Designing a minibinder against a Persephonella beta-lactamase

The surface that the binder covered was largely helical, a stretch of aromatic and aliphatic side chains with a few charged ones among them. It belonged to a beta-lactamase from Persephonella sp., and the binder was a helical miniprotein of 64 residues. All structures and outcomes here came from model predictions, not from experiments.

The target sequence: MLKKFLLVSLLINFSVFAYSGDYKSYLENRCINNNEGWACNTLGWIYLYDYPRDVQKALQFFKNGCDLNFSYACGGLGYIYKYEFKDREKALKFLKKACSLGDKWAESS

The starting binder: SKLTDQELARYQKDIFILVNYLVEASKQDPSITVEDILEILKEVYKDSDQLFEVAKNHLEQIAN

Modelled complex:
């Protein structure tokens, strides 16, 4: 119960860290130097939705994460091939891989 | 259907950032457990079973 209030206070500071340039640099280090697929995945989605969008960087980081078998990074590749490249065959390939690795919603799209 | 895949993808970015942050906090503070994180995610995503399942699944993949 007291831990809940501590965690809520951490959430109050969440947006300051998550939207800082330091967070992107932190994730790049974890993805590239520590081979952490979750960091690669998060970067892929950030570059896809940041303004301005950088689809090529998103693709690069999703490829890194998917090669590390992080499910949602493979889902991100599938998403890019579906909506950015309009390549149905490659989209299905990566969405199926994502689903098999634990991205439960990948094939339903 | 509930959410389109484009809507879900937009929410997924925020989910991943939130869950990543909470897991990192638990690594820096051993008194914060995965169960504590799960209780917060239940409250944050109480209105969407779909978004909660993404958050929970991501937590499960990175919490070890």
């Amino acid at each position: 119960m007291l831990k809940k209030f501590l965690l809520v206070s951490l959430l109050i500071n969440f947006s300051v860290f998550a939207y800082s340039g330091d967070y992107k640099s932190y994730l790049e280090n974890r993805c590239i130097n520590n081979n952490e697929g979750w960091a690669c995945n998060t970067l892929g989605w950030i570059y896809l939705y940041d303004y301005p969008r950088d689809v090529q960087k998103a693709l690069q980081f999703f490829k890194n994460g998917c090669d590390l078998n992080f499910s949602y990074a493979c889902g991100g590749l599938g998403y890019i091939y579906k909506y950015e490249f309009k390549d149905r065959e490659k989209a299905l390939k990566f969405l199926k891989k994502a689903c098999s690795l634990g991205d439960k919603w990948a094939e339903s799209s | 259907s509930k959410l389109t895949d484009q809507e879900l993808a937009r929410y997924q970015k925020d989910i991943f950032i939130l869950v990543n942050y909470l897991v990192e906090a638990s690594k820096q503070d051993p008194s914060i457990t995965v169960e504590d994180i799960l209780e917060i995610l239940k409250e944050v995503y109480k209105d969407s079973d779909q978004l909660f399942e993404v958050a929970k699944n991501h937590l499960e993949q990175i919490a070890n």

Round 1. Methionine in place of Phe16 and glutamate in place of Tyr21, both in the binder's first helix, were predicted to weaken binding. Phe16 had rested against target Asn41, Trp45 and Tyr72, whereas methionine reached only Thr42. Glutamate kept target Phe14 but lost Leu10 and Phe17. Giving up two rings on a hydrophobic surface was probably costly, though their shares could not be separated.

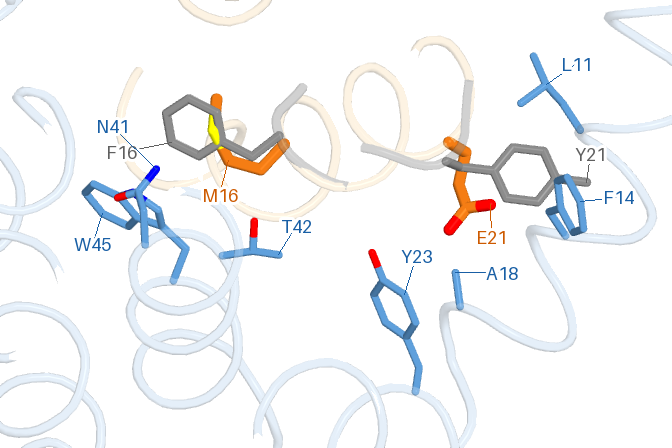
Binder Met16 and Glu21 near target Phe14, Asn41, Thr42 and Trp45, with old side chains gray, new ones orange and target residues blue. Each close-up shows one of several predicted models, with close polar atoms joined by dashes; the discussion ignores those that don't recur across predictions.

Round 2. Once valine was introduced in place of Gln61, in the third helix, the design became a weaker binder by prediction. Valine touched target Phe70 but could not reproduce glutamine's hydrogen bond to Ser71. Binder Asn57 also lost its bonds to target Tyr72 and the Gly102 backbone, suggesting that these polar contacts depended on one another.

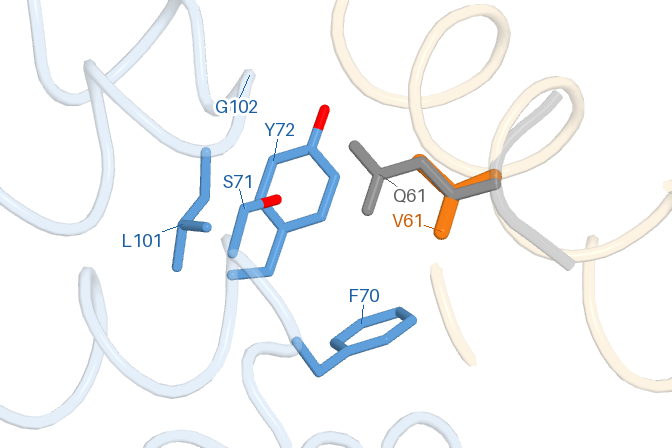
Valine in place of binder Gln61, near target Phe70, Ser71 and Tyr72.

Round 3. With histidine in place of Asn57, also in the third helix, the modelled complex seemed more loosely bound. Histidine kept both hydrogen bonds and added packing against target Tyr72, Gly102 and Lys104. Other contacts came and went, and none clearly explained the decline.

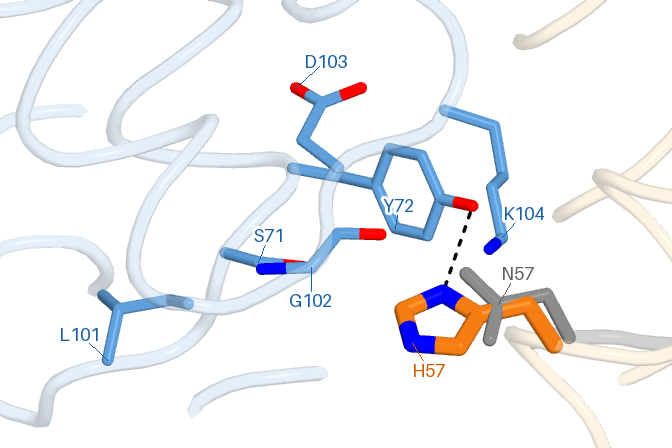
Histidine in place of binder Asn57, near target Tyr72, Gly102 and Lys104.

Round 4. Glutamate in place of Gln6, early in the first helix, lowered the predicted affinity. Glutamine had lain against target Tyr79 and Tyr83, while glutamate merely grazed Tyr49 and Tyr79. A charged group, harder to strip of water, may have sat less comfortably against those rings.

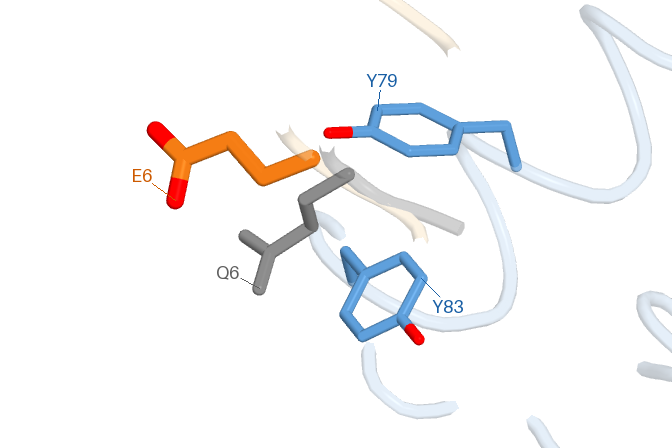
Glutamate in place of binder Gln6, near target Tyr79 and Tyr83.

Round 5. Once the third helix carried leucine in place of Val54 and valine in place of Ile62, the binder was expected to hold less tightly. Position 54 moved from target Tyr72 to Trp105, and the shorter Val62 kept Phe70 but lost Trp38. Binder Asn57 again lost both hydrogen bonds, so either mutation may have unsettled this helix.

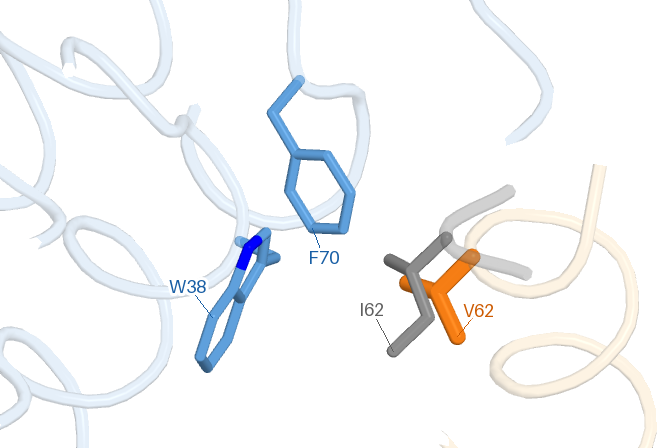
Valine in place of binder Ile62, near target Trp38 and Phe70.

Round 6. With leucine in place of Ile17 and isoleucine in place of Gln61, the complex looked looser in the prediction. In the first helix, Leu17 kept target Phe14 and Tyr23 but traded Ile46 for Thr42. Ile61 exchanged the hydrogen bond to target Ser71 for contact with Phe70 and Tyr72. That echoed round 2, although Leu17 may have contributed.

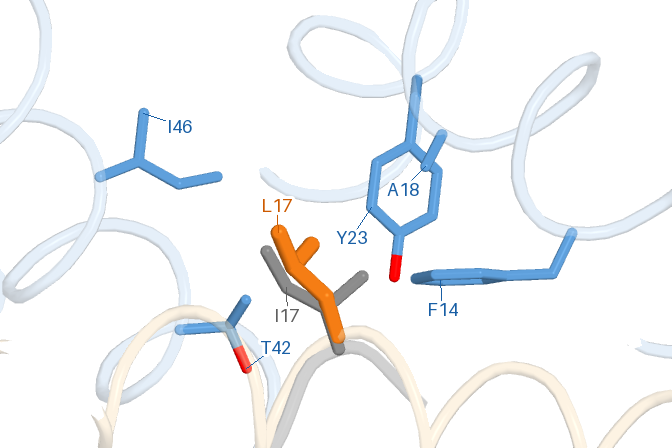
Leucine in place of binder Ile17, near target Phe14, Tyr23, Thr42 and Ile46.

Round 7. Isoleucine in place of Lys13 and tryptophan in place of Tyr21, both in the first helix, weakened computed binding. Isoleucine retained target Trp45 and Tyr49 but missed Ile46, which the longer lysine had reached. Tryptophan lost target Phe17 and the hydrogen bond to the Leu10 backbone. Either loss could have mattered.

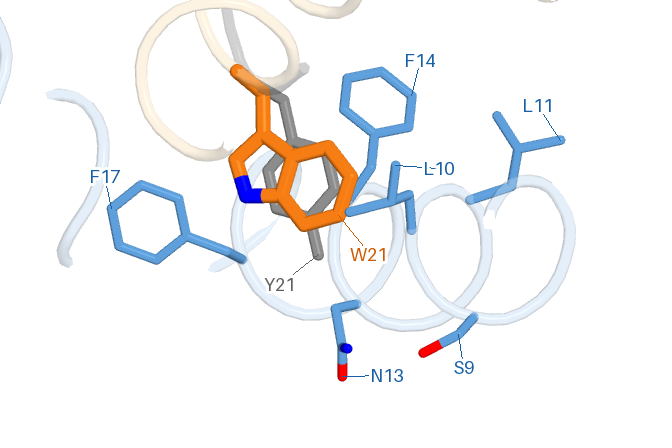
Tryptophan in place of binder Tyr21, near target Leu10, Phe14 and Phe17.

Round 8. Once tyrosine was introduced in place of His58, in the third helix, the design became a tighter predicted binder. Histidine had touched only target Phe70. Tyrosine lay against both Phe70 and Tyr72 and made a backbone hydrogen bond with the latter. Its larger ring probably filled this aromatic patch better, and this design became the running best.

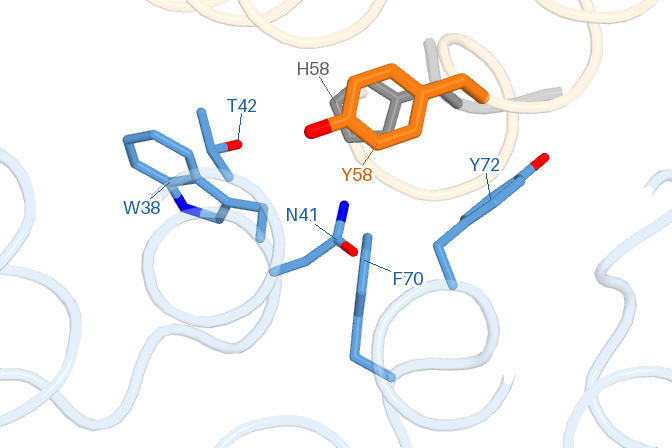
Tyrosine in place of binder His58, near target Trp38, Phe70 and Tyr72.

Round 9. With serine in place of Lys13 and tyrosine in place of Glu24, the modelled complex seemed less firmly held. Serine, like isoleucine earlier, fell short of target Ile46. At the far end of the first helix, Tyr24 gave up a salt bridge to target Arg30 for packing on Tyr23 and Tyr26. Binder Tyr58 also lost its packing on both aromatic partners, which may have added to the cost.

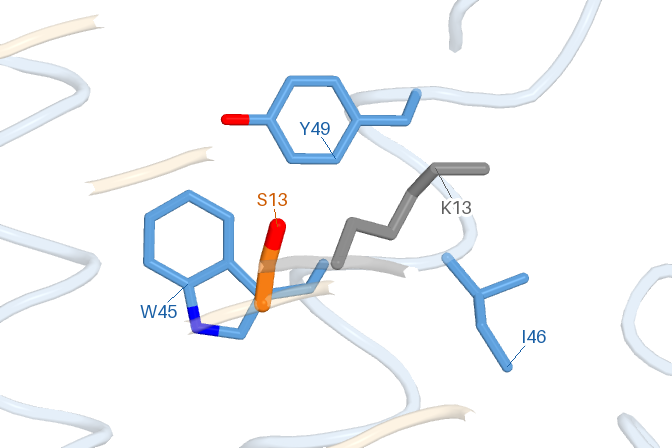
Serine in place of binder Lys13, near target Trp45, Ile46 and Tyr49.

Round 10. Phenylalanine in place of Ile32, in a binder loop, was predicted to strengthen binding and was carried forward. Isoleucine had touched target Leu6 and Leu10, and phenylalanine touched only Leu10, so the benefit may have been indirect. Elsewhere, binder Asn20 gained a hydrogen bond to target Tyr23, and binder Glu53 and Val54 met target Trp105.

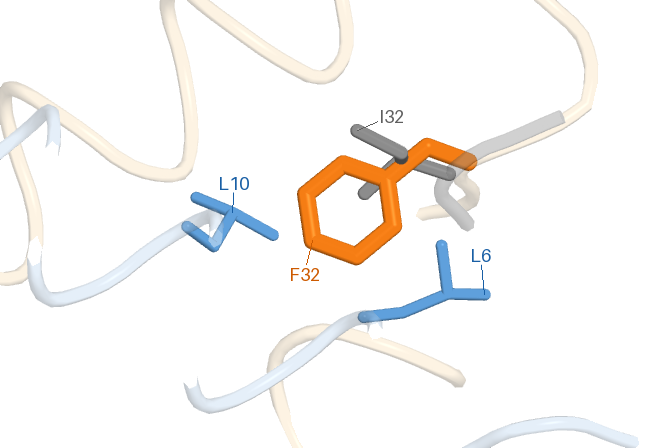
Phenylalanine in place of binder Ile32, near target Leu6 and Leu10.

Round 11. Once the first helix carried isoleucine in place of Leu8 and phenylalanine in place of Gln12, the design was expected to bind more tightly. Position 8 stayed on target Trp105. Gln12 had touched only target Tyr72, whereas phenylalanine reached Trp45, Tyr72 and Trp105, and binder Asp5 and Ala9 joined in on Trp105. A ring among three rings was an appealing explanation, but neither mutation was tested alone. Both entered the running best.

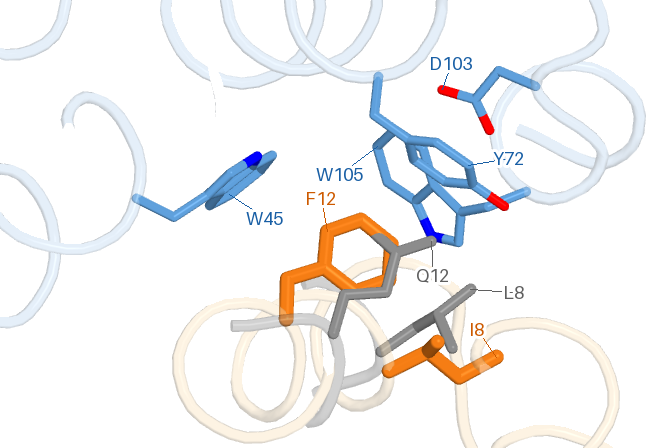
Binder Ile8 and Phe12, replacing leucine and glutamine, near target Trp45, Tyr72 and Trp105.

Round 12. With leucine in place of Tyr21, the modelled complex seemed about as tightly bound. By then the tyrosine touched only target Phe14, and leucine added Phe17 and Tyr23, while binder Ile17 lost target Phe14. A ring was apparently dispensable here, but the running best kept its tyrosine.

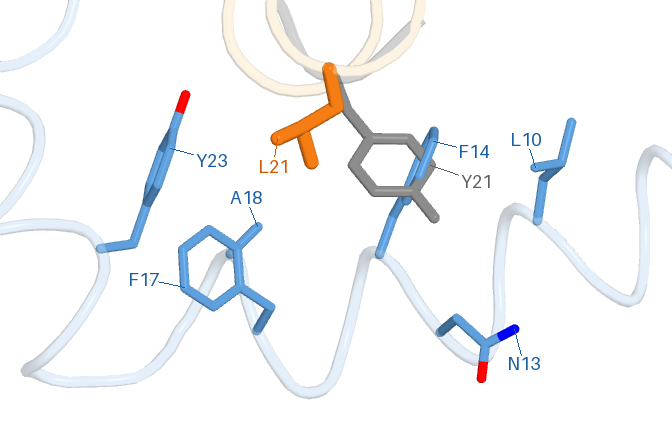
Leucine in place of binder Tyr21, near target Phe14, Phe17 and Tyr23.

Round 13. Lysine in place of Leu18, in the first helix, left predicted binding much as it was. Both residues leaned on target Phe14, lysine presumably through the hydrocarbon part of its side chain. Leucine stayed.

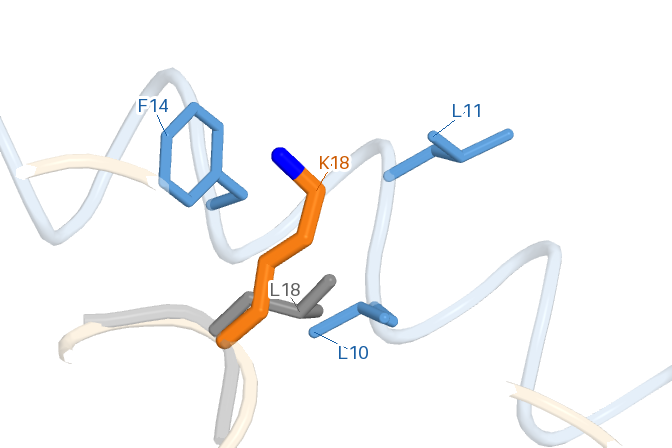
Lysine in place of binder Leu18, near target Leu10, Leu11 and Phe14.

Round 14. Once arginine was introduced in place of Glu43, in the second helix, the binder was computed to be neither appreciably tighter nor weaker. Glutamate had only brushed target Lys4 and Leu7, and arginine made no lasting contact. The position was probably too peripheral for its charge to matter, and glutamate remained.

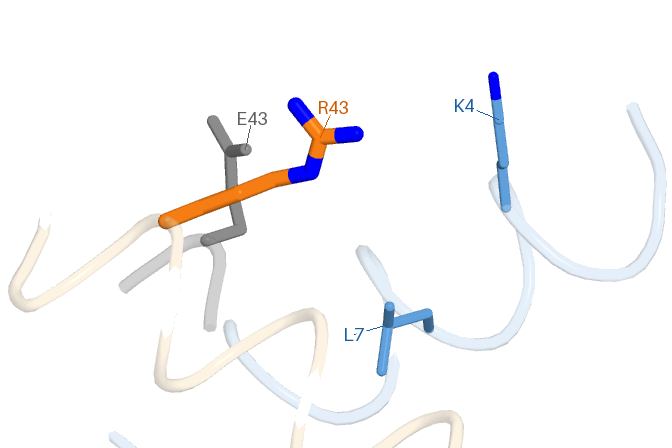
Arginine in place of binder Glu43, near target Lys4 and Leu7.

Round 15. With tryptophan in place of Gln6 and tyrosine in place of Ile17, the predicted complex seemed more loosely bound. Tryptophan kept target Tyr79 and Tyr83 and added a hydrogen bond to Tyr79. Tyr17 traded target Tyr19 for Thr42, while binder Asp14 lost its bond to target Tyr19 and binder Lys13 left target Trp45. Crowding around position 17 was plausible, but the paired mutations left the cause open.

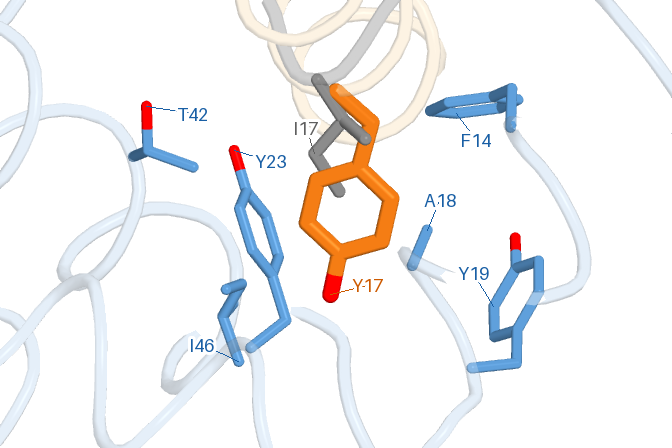
Tyrosine in place of binder Ile17, near target Phe14, Tyr19, Tyr23, Thr42 and Ile46.

Round 16. Valine in place of Ile8 left predicted binding essentially unchanged. The smaller side chain still met target Trp105, suggesting that a modest aliphatic group was enough. The running best kept isoleucine.

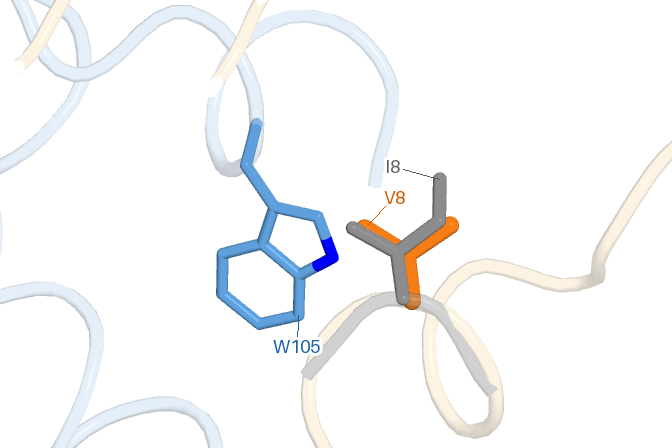
Valine in place of binder Ile8, beside target Trp105.

The best design overall came from round 11 and carried Ile8, Phe12, Phe32 and Tyr58. It was predicted to bind far better than the starting design, with a confidently modelled interface.

Its sequence: SKLTDQEIARYFKDIFILVNYLVEASKQDPSFTVEDILEILKEVYKDSDQLFEVAKNYLEQIAN

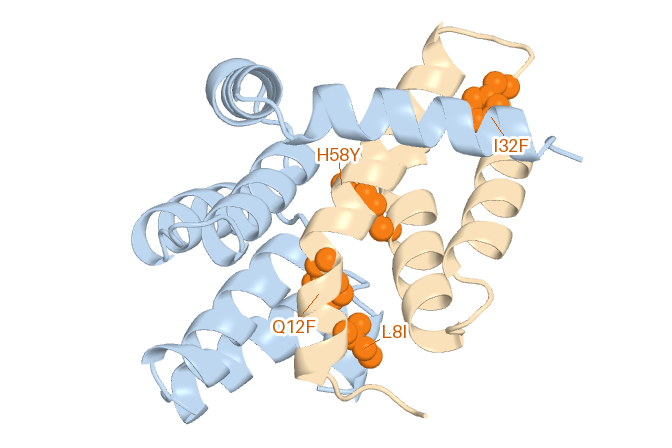
The final complex, with the target pale blue, the binder pale orange and the side chains that differ from the start as orange spheres.

So what did this target want? The predictions favored aromatic side chains against its own rings: binder Tyr58 on target Phe70 and Tyr72, and binder Phe12, introduced alongside Ile8, among target Trp45, Tyr72 and Trp105. Binder Phe16 and Ile17 extended that hydrophobic core, Ile17 reaching target Phe14, Tyr19, Tyr23 and Ile46. Phenylalanine was also favored at binder position 32, despite making no steady target contact in the final model.

Around the core, the favored design kept polar partners. Binder Asp5 and Lys13 formed salt bridges with target Lys82 and Asp50, respectively. Binder Asn20 hydrogen-bonded to target Tyr23 and Thr42, binder Asn57 to target Tyr72 and the Gly102 backbone, and binder Gln61 to target Ser71.

The predictions tolerated valine at binder position 8, lysine at 18, leucine at 21 and arginine at 43. They argued against glutamate at 6, histidine at 57 and valine at 61 and, less firmly because those mutations came in pairs, against shortening Lys13 or replacing Phe16 or Ile17.